# Mutational analysis of an antibody Fv designed against TsaE

The target was the tRNA threonylcarbamoyladenosine biosynthesis protein TsaE from a Dehalococcoidia bacterium.

Target sequence: MTHTRVEFISRSPEDTQTFGKRMGQMAKANDIFLLTGPLGAGKTCLTQGIVWGLGCHEYARSPTFIIATIYQGRLPIYHLDLFRIESSLELLDIGVEEYLEGEGVCIIEWADRTNDLFPLDSIKINLEHTRNRTHRKITIIAPDTSSGNLLRDLVSGF

Starting design: VH: EVQLVQSGAEVKKPGSSVKVSCKASGGTFRYRIVNWVRQAPGQGLEWMGGILPIYGSTNYAQKFQGRVTITADESTSTAYMELSSLRSEDTAVYFCARPSGGLPTYLAIWGQGTMVTVSS VL: QSVLTQPPSASGTPGLRVTISCSGSSSNIGFVFVNWYQHLPGTAPKLLIHSNNKRASGVPDRFSGSKSGTSASLAISGLQSEDEADYYCAALESGTNRFVFGGGTKLTVL

The two are predicted to dock like this:
């Protein structure tokens, strides 16, 4: 399986949300977005964009009773935050596979400790701080499928 | 194979409390919400509440808020439901139930039920 | 009164098809998933359908579920005498993450 890698600079939280919205608009059932990067890099900002792009107008929020926040857009949206999850065994105990196969869209923040459990066709998005406080360097790696080709088009306006 | 085994039948007087146990075996406990559902004679299934054991976080049906307390003990893989200020209409079979997988949206595994009878 | 509305009873003829309806709102049936449970007196409820239309393990393929908007339906084809039971729809409520059940439908076969 070959992959496409693209990079761009987001100049504001609004840019990050706009890109997220484009991704959400094209998202398909069983798409998996793996978001990585340090605290405050904009992972939840990007999540918010994706949720809005799927047609759910709620603000992104943390779970209160269940492991994942569940939204309803044109597809179910499973938003997981793995910040406190330290191992792949813990992720298996959570039963993450049912979310990945649930015919919705998964948005997984803090995926870097458990990356080896996720399918190879997952869309990986890394957000990094730059010298400019409002800018973020966003790196996306996706498979060379119809989604990967559309990815190059999505970032061309940045 | 996950099984849920509940404590035995109880007969209680009005105004008292009952505490029903639900012991899980054969699978993960801490990451599965344990739900409590009851059925009074001639009535339908009624969800009472649930607990996510790892965090001890609870969620209760509005009807039972203030009378129900759900707890979990990870060391024994056991959940408990306590219902206080019992009335005759609390006479019912009480079930614990949980998902088989990670999604919290369905109840695949059920305990055998505990009959609680409230009479003077 | 139940948050989800089901007919209190239904009947069907062996070998034929019966459907049981479930009506709710955007915050429950319209949220994510509808489930169906079979309940025989003296036993624990049994999950039949989860995730709107997916059969639980061991459930015969004559049971099927569907959902449209804020309504859901359970269909039983090739009806058999052992299908005589109470049937409940259920859903997770958005925002609160509470389960809600329908009032139940008593199915009589014959």
């Amino acid at each position: 399986m070959t992959h496409t890698r693209v990079e761009f600079i987001s100049r504001s939280p609004e840019d990050t949300q706009t890109f997220g919205k484009r991704m959400g608009q094209m998202a398909k059932a069983n798409d998996i977005f793996l978001l990585t990067g340090p605290l405050g890099a904009g992972k939840t900002c990007l999540t918010q964009g994706i949720v809005w792009g799927l047609g759910c107008h709620e603000y992104a929020r943390s779970p209160t009773f269940i492991i994942a926040t569940i939204y309803q857009g044109r597809l179910p949206i499973y938003h997981l935050d793995l910040f406190r999850i330290e191992s792949s065994l813990e992720l298996l105990d959570i039963g993450v596979e049912e979310y990945l196969e649930g015919e919705g869209v998964c948005i997984i923040e803090w995926a870097d400790r458990t990356n080896d459990l996720f399918p190879l066709d997952s869309i990986k998005i890394n957000l990094e701080h730059t010298r400019n406080r409002t800018h973020r360097k966003i790196t996306i790696i996706a498979p060379d499928t119809s989604s990967g080709n559309l990815l190059r088009d999505l970032v061309s306006g940045f | 194979e996950v099984q849920l085994v509940q404590s035995g039948a109880e007969v209680k007087k009005p105004g008292s409390s009952v505490k029903v146990s639900c012991k899980a075996s054969g699978g993960t406990f801490r990451y599965r919400i344990v739900n409590w559902v009851r059925q009074a004679p001639g009535q339908g299934l009624e969800w009472m509440g649930g607990i996510l054991p790892i965090y001890g976080s609870t969620n209760y049906a509005q009807k039972f808020q203030g009378r129900v307390t759900i707890t979990a003990d990870e060391s024994t893989s056991t959940a408990y439901m306590e219902l206080s200020s019992l009335r005759s209409e609390d006479t019912a079979v009480y079930f614990c139930a949980r998902p088989s997988g990670g999604l919290p949206t369905y109840l695949a595994i059920w305990g055998q039920g505990t009959m609680v009878t409230v009479s003077s | 009164q139940s948050v989800l509305t089901q007919p209190p009873s239904a009947s069907g003829t062996p070998g034929l098809r019966v459907t049981i309806s479930c009506s709710g709102s955007s915050s429950n049936i319209g949220f994510v998933f509808v489930n169906w449970y079979q309940h025989l007196p003296g036993t624990a409820p049994k999950l039949l359908i989860h995730s709107n239309n997916k059969r639980a393990s061991g459930v015969p393929d004559r049971f099927s579920g569907s959902k449209s908007g804020t309504s859901a339906s359970l269909a039983i084809s090739g009806l058999q005498s052992e299908d005589e039971a109470d049937y409940y729809c259920a859903a997770l409520e958005s925002g609160t993450n509470r389960f809600v059940f329908g009032g139940g439908t008593k199915l009589t076969v014959l």

All structures and binding outcomes described here were computed, and none was measured.

## Trial 1

Heavy T105I was combined with light G30I/F31Y (each chain is numbered sequentially, and residues marked neither heavy nor light are the target's). Heavy Thr105 had grazed Ile70, light Gly30 had grazed Gln72, and light Phe31 had rested against Ile70, Tyr71 and Gln72. Given these mutations, the variant was expected to bind about as well as the starting design, which remained the incumbent.

Heavy Ile105 packed against Ile70, while light Tyr31 moved to Cys56, His57 and Glu58 and formed a backbone hydrogen bond with Gln72. Losses elsewhere, including the salt bridge from light Lys54 to Glu103, may have offset these gains.

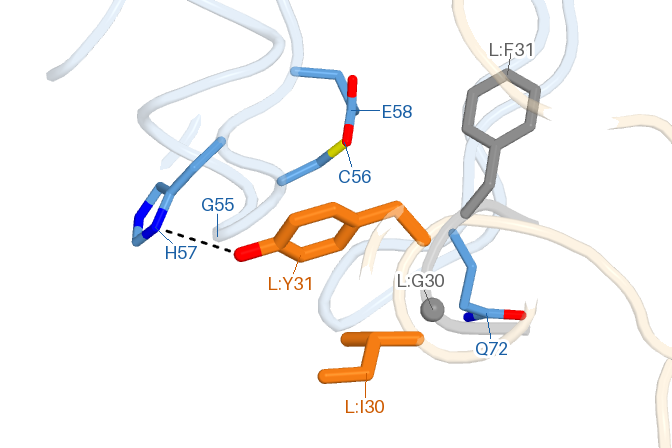
Light G30I/F31Y near target Cys56, His57, Glu58 and Gln72, with old side chains gray, new ones orange and target residues blue. Each close-up shows one of several predicted models, with close polar atoms joined by dashes; the text counts only contacts that most of the models share.

## Trial 2

Light G30I/F31Y, beside Gln72, was next paired with heavy I54V, at a position without stable target contact. This set seemed favorable to predicted binding, and all three mutations were carried forward in a new incumbent.

Light Tyr31 moved as before and also hydrogen-bonded to His57. Heavy Val54 grazed Ile67, heavy Ser57 met Phe65, and heavy Leu103 and Thr105 met Ile70. Better packing across several loops may explain the gain, although no mutation was isolated.

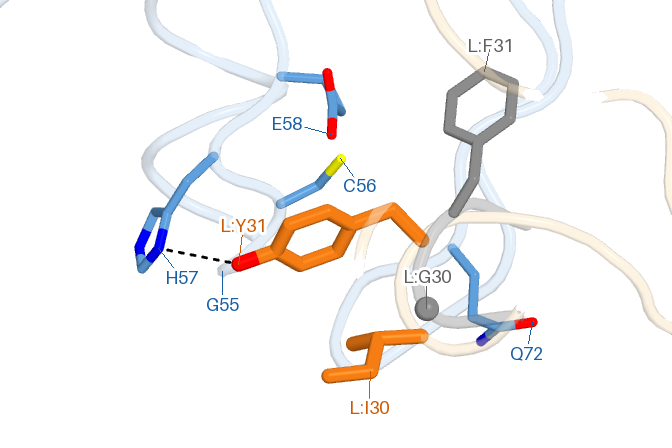
Light G30I/F31Y beside target Gly55 to Glu58 and Gln72.

## Trial 3

Heavy S57D/G101P/G102I replaced a serine contacting Thr64 and Phe65, a glycine grazing Glu98, and a glycine whose backbone bonded to Glu98 and Tyr99. Here the mutations lowered predicted binding.

Heavy Asp57 gained a salt bridge to Arg84, but heavy residues 102 and 103 lost their backbone hydrogen bonds to Glu98. Proline and isoleucine may have restricted the loop shape that those bonds required.

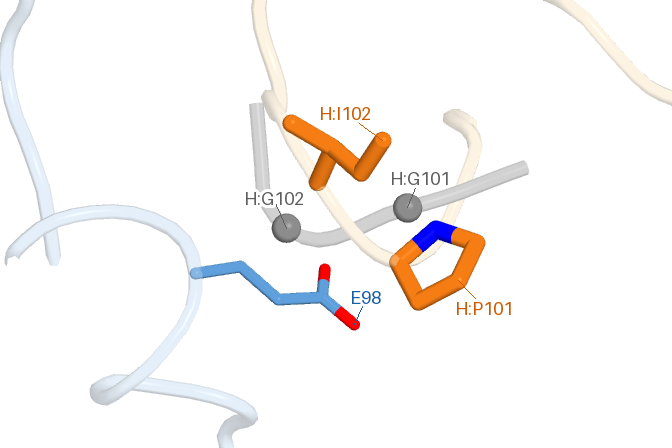
Heavy G101P/G102I beside target Glu98.

## Trial 4

Heavy I33L/G101D/P104G changed an isoleucine lying against Phe65 and Ile66, the glycine near Glu98, and a proline resting on Ile70. It would seem that this left predicted affinity far below the incumbent's.

Heavy Leu33 kept the same partners, whereas heavy Gly104 traded packing on Ile70 for a backbone bond to Tyr99. A more flexible loop and the placement of heavy Asp101 near the like-charged Glu98 were both plausible costs.

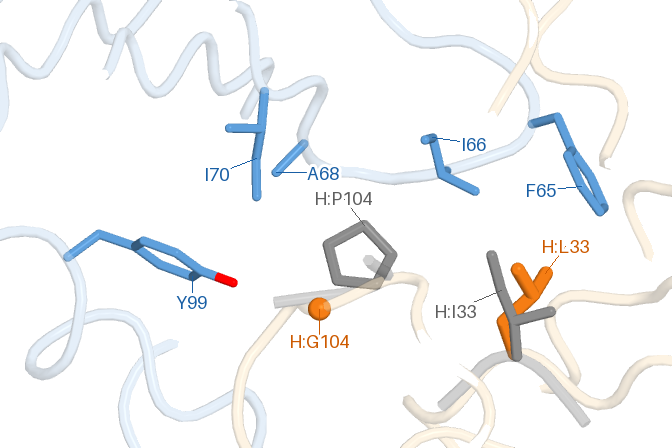
Heavy I33L/P104G with target Phe65, Ile66, Ile70 and Tyr99.

## Trial 5

Heavy R32Q/P104F accompanied light Y31I. The arginine had bonded to the backbones of Asp93 and Ile94, the proline had contacted Ile70, and the tyrosine had engaged the Cys56 to Glu58 loop and Gln72. Given these changes, the variant was expected to fall short of the incumbent in binding.

Heavy Phe104 reached Ala68, Ile70 and Tyr99, but heavy Gln32 bonded only to Asp93 and light Ile31 merely brushed Gln72. Heavy Tyr31 and Leu52 both left Ile67, suggesting that local gains came at the expense of the wider fit.

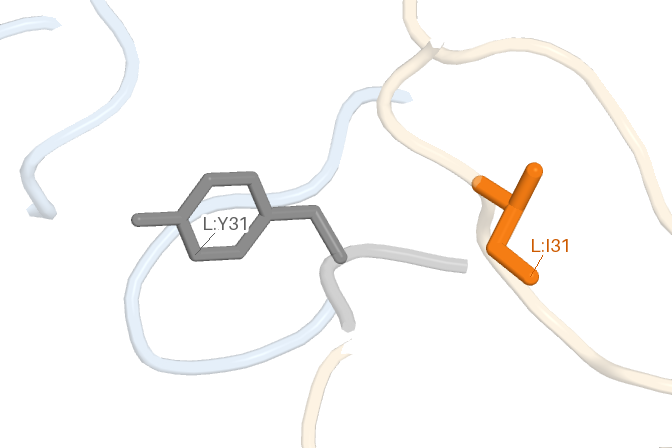
Light Y31I, with no target residue near enough to be drawn.

## Trial 6

Heavy Y31R was tested with light V32A/F33Y. Heavy Tyr31 had lain against Ile67, Asp93 and Ile94 and hydrogen-bonded to Glu90. Light Val32 had grazed Gln72, and light Phe33 had covered Ile70, Pro76 and Tyr78. Placed in the incumbent, the set appeared strongly unfavorable to modelled binding.

Heavy Arg31 formed salt bridges with Glu90 and Asp93, while light Tyr33 bonded to Tyr78 but left Ile70. Charge pairs must shed water to form, and these may have been poor compensation for an aromatic ring.

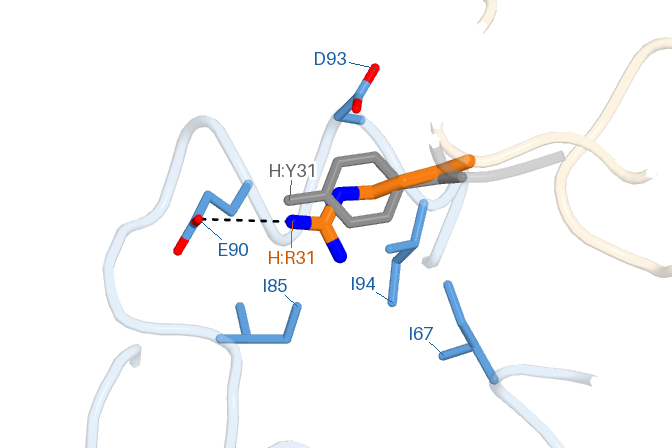
Heavy Y31R among target Ile67, Glu90, Asp93 and Ile94.

## Trial 7

Heavy V54M/T58F altered residues grazing Ile67 and Phe65, respectively, and light G95E replaced a glycine whose backbone bonded to Arg61. Here predicted binding held about steady, and the incumbent was kept.

Heavy Met54 packed against Ile67 and Ile85, heavy Phe58 stayed marginal, and light Glu95 approached Glu58. Added packing and charge repulsion may have cancelled.

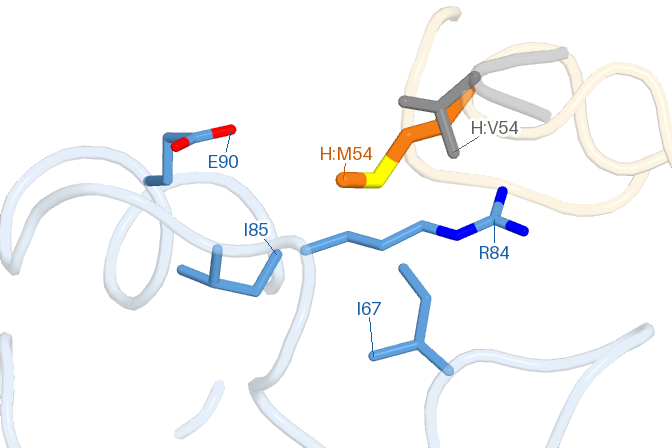
Heavy V54M near target Ile67 and Ile85.

## Trial 8

Heavy Y31Q/R32Q/G50A replaced the tyrosine and arginine engaging the helix around Asp93, along with a glycine near Phe65. This appeared to leave computed affinity much lower.

Heavy Gln31 still packed there but lacked the Glu90 hydrogen bond, heavy Gln32 lost the backbone bonds, and heavy Ala50 had no stable contact. A looser hold on the helix was a likely cause.

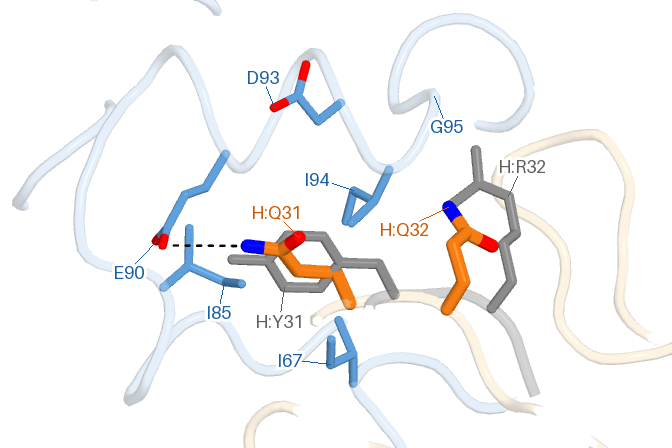
Heavy Y31Q/R32Q facing target Ile67, Glu90, Asp93 and Ile94.

## Trial 9

Heavy G102Y/L103F was joined by light N52T. Both heavy residues had made backbone bonds to Glu98, the leucine had nestled among Ile70, Tyr78, Glu98 and Tyr99, and light Asn52 had bonded to Gln72. With these mutations, the variant was expected to bind less well than the incumbent.

Both rings found packing partners, but heavy Phe103 and Tyr106 made no hydrogen bond to Glu98, and light Thr52 lost contact. The added bulk may have disturbed the loop's polar contacts.

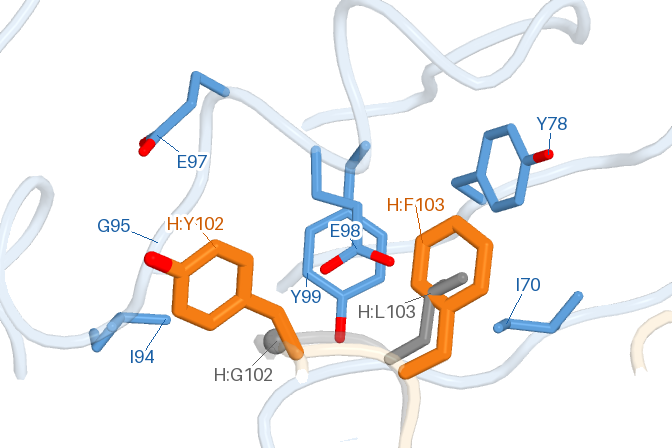
Heavy G102Y/L103F with target Ile70, Tyr78, Glu98 and Tyr99.

## Trial 10

Heavy R32Y and light I30R/Y31I replaced the arginine bonded to Asp93 and Ile94, an isoleucine grazing Gln72, and the tyrosine on the His57 loop. The set seemed inconsequential for predicted binding and was not retained.

Heavy Tyr32 bonded to Asp93, light Arg30 bonded to the Gly55 and Gln72 backbones, and light Ile31 only brushed Gln72. The antibody shifted, bringing heavy Tyr55 onto Phe65 in place of heavy Ile33, perhaps an even exchange.

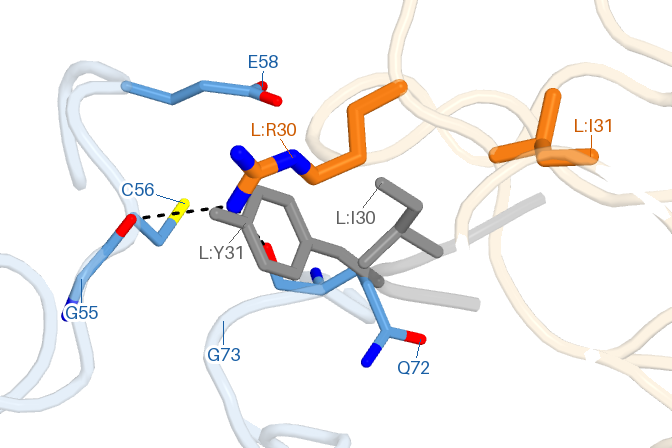
Light I30R/Y31I near target Gly55, Glu58 and Gln72.

## Trial 11

Heavy R32N and light Y31N/S94K changed the arginine at Asp93 and Ile94, the tyrosine at His57, and a serine hydrogen-bonded to Glu58. Here the mutations sharply lowered predicted binding.

Light Lys94 formed a salt bridge with Glu58, but both asparagines made only glancing contact, and packing on Phe65, Ile67 and Ile70 diminished. The short polar side chains probably replaced too little of what was removed.

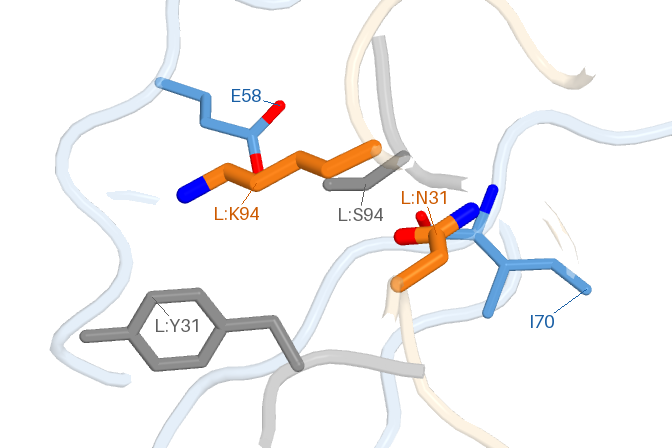
Light Y31N/S94K with target Glu58 and Ile70.

## Trial 12

Heavy R32L/L103A and light Y31L replaced the same arginine and tyrosine, together with the leucine lying among Ile70, Tyr78, Glu98 and Tyr99. It would seem that predicted affinity stayed about where it was, so the incumbent stood.

Both new leucines only grazed the target, while heavy Ala103 kept its backbone bond to Glu98 and its packing on Glu98 and Tyr99. A shift resembling that of trial 10 may have compensated for the lost contacts.

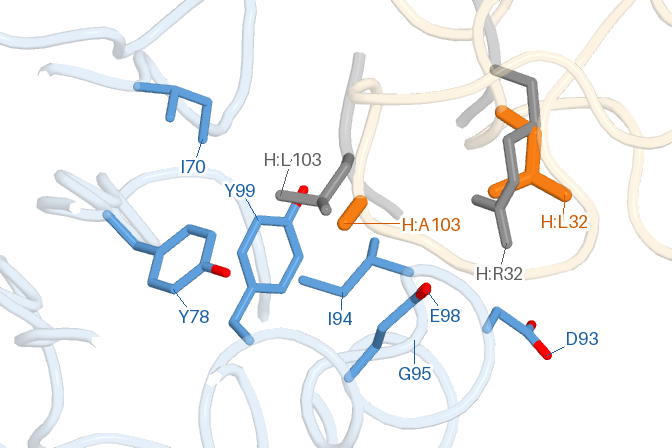
Heavy R32L/L103A near target Tyr78, Asp93, Glu98 and Tyr99.

## Trial 13

Heavy Y31R/N59D/G101S altered the tyrosine spanning Ile67 and the Asp93 helix, an asparagine on Phe65, and the glycine near Glu98. Given this set, the variant was expected to trail the incumbent in binding.

Heavy Arg31 paired with Glu90 but left Ile67 as the antibody moved. Heavy Asp59 stayed on Phe65, and heavy Ser101 bonded to Glu98. New polar contacts again seemed unable to make up for the tyrosine.

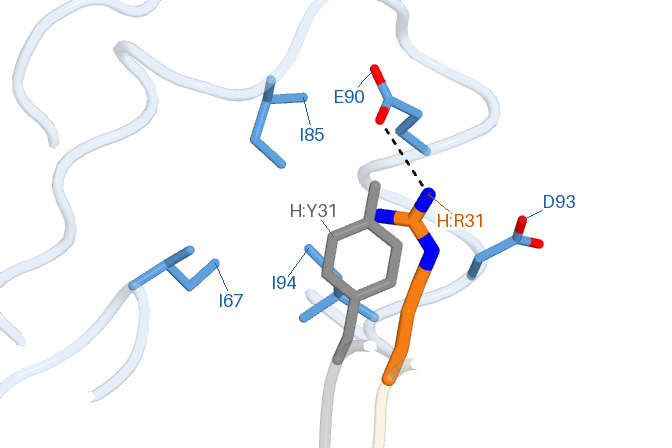
Heavy Y31R beside target Ile67, Glu90, Asp93 and Ile94.

## Trial 14

Heavy L103N/Y106R and light N52H replaced the leucine beside Tyr78 and Tyr99, a tyrosine bonded to Glu98, and the asparagine bonded to Gln72. In the incumbent, these changes seemed unfavorable to computed binding.

Heavy Arg106 formed a salt bridge with Glu98, but heavy Asn103 packed only against Ile70 and light His52 lost the Gln72 bond. Since alanine had been tolerated at heavy 103, polarity was a likelier liability there than reduced size.

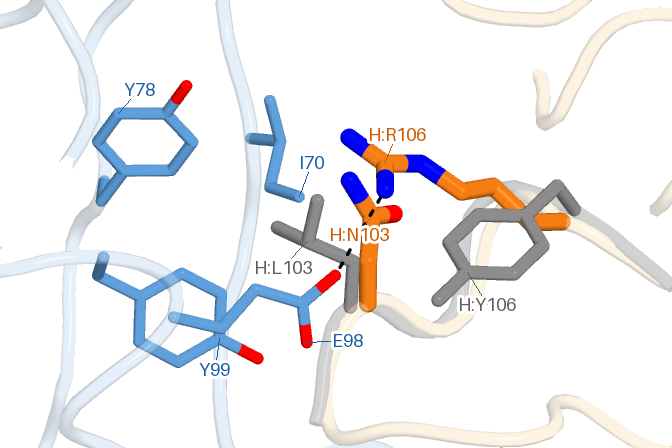
Heavy L103N/Y106R with target Ile70, Tyr78, Glu98 and Tyr99.

## Trial 15

Heavy G101S and light Y31L/V32I changed the glycine near Glu98, the tyrosine on the His57 loop, and the valine grazing Gln72. Here modelled binding remained roughly steady, and the incumbent was unchanged.

Heavy Ser101 bonded to Glu98, and light Ile32 packed against Ile70 and Gln72 in a shifted pose. These gains may have balanced the withdrawal of light Leu31 from the His57 loop.

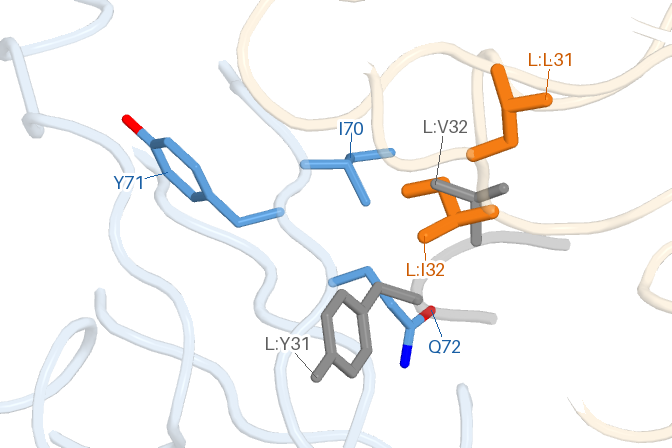
Light Y31L/V32I beside target Ile70, Tyr71 and Gln72.

## Trial 16

Heavy T105I was combined with light N28K/F99L. The threonine had rested on Ile70, whereas neither light residue had stable target contact. The set appeared to leave predicted affinity higher, and the variant became the incumbent.

Heavy Ile105 only grazed Ile70, and both light positions stayed out of steady contact. The antibody resettled, with heavy Tyr55 on Phe65, heavy Pro104 on Tyr99 and light Ile30 on Gln72. Similar shifts had accompanied neutral trials, so the contacts did not explain the gain.

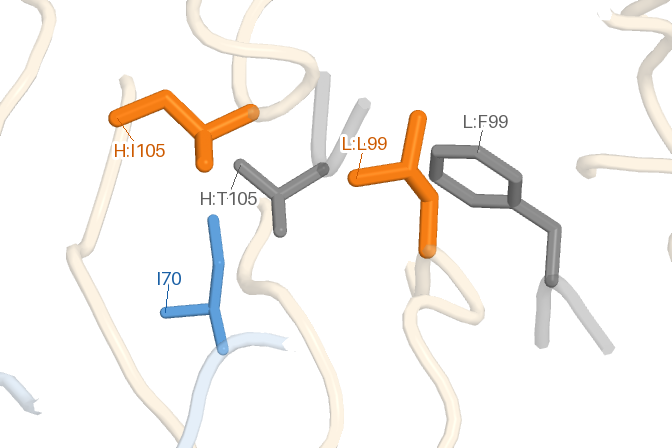
Heavy T105I and light F99L with target Ile70.

## Trial 17

Heavy Y31R accompanied light S94Y/G95W. The tyrosine had spanned Ile67 and the Asp93 helix, light Ser94 had engaged Glu58, Tyr71 and Gln72, and light Gly95 had paired backbone to backbone with Ile70. Given these mutations, the variant was expected to fall far short of the incumbent in binding.

The complex could not be modelled reliably, so no new contacts were assigned. Crowding of the Ile70 strand by large rings, added to the loss of heavy Tyr31, was only a possible explanation.

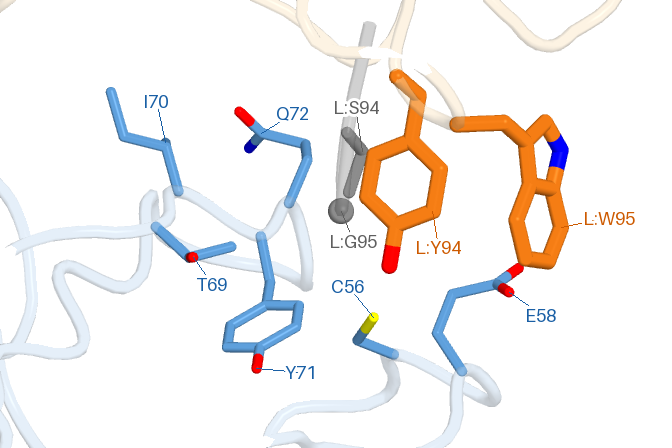
Light S94Y/G95W with target Glu58, Ile70, Tyr71 and Gln72.

## The resulting design and the target's preferences

The best design came from trial 16. It carried heavy I54V/T105I and light N28K/G30I/F31Y/F99L, had a confidently modelled interface, and was predicted to bind far better than the start.

Final design: VH: EVQLVQSGAEVKKPGSSVKVSCKASGGTFRYRIVNWVRQAPGQGLEWMGGILPVYGSTNYAQKFQGRVTITADESTSTAYMELSSLRSEDTAVYFCARPSGGLPIYLAIWGQGTMVTVSS VL: QSVLTQPPSASGTPGLRVTISCSGSSSKIIYVFVNWYQHLPGTAPKLLIHSNNKRASGVPDRFSGSKSGTSASLAISGLQSEDEADYYCAALESGTNRLVFGGGTKLTVL

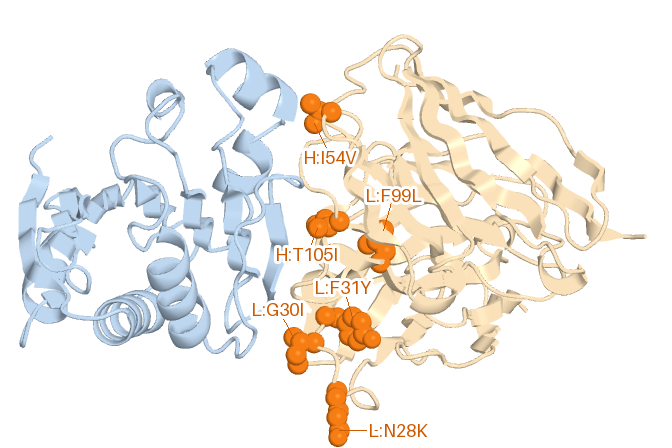
The whole final complex, with the target pale blue, the binder pale orange and side chains differing from the start as orange spheres.

The predictions favored tyrosine at heavy 31, where it could both cover Ile67 and Ile94 and hydrogen-bond to Glu90. Every variant replacing it fared worse, although always alongside other mutations. Around Glu98 and Tyr99, they favored heavy Gly102 for its backbone bonds, a modest aliphatic residue at heavy 103, heavy Pro104 for packing and heavy Tyr106 as a hydrogen-bond donor. Heavy Leu52 and Tyr55 supplied hydrophobic cover for Phe65 to Ile67.

Along the Ile70 to Gln72 strand and nearby Pro76 and Tyr78, the favored design placed nonpolar light Ile30, Val32, Phe33 and Leu92, while the compact light Ser94, Gly95 and Asn97 bonded to the target backbone. Heavy Arg32 and light Tyr31 were more replaceable, since some variants with hydrophobic residues at these positions held level.

The predictions disfavored sets that put bulky residues at heavy 102 to 104 or light 94 and 95, or that substituted amides at heavy 31, 32 or 103. Despite the acidic surface, every variant whose mutated residue gained a salt bridge fared worse, so preserving packing and backbone hydrogen bonds appeared more useful than adding complementary charge.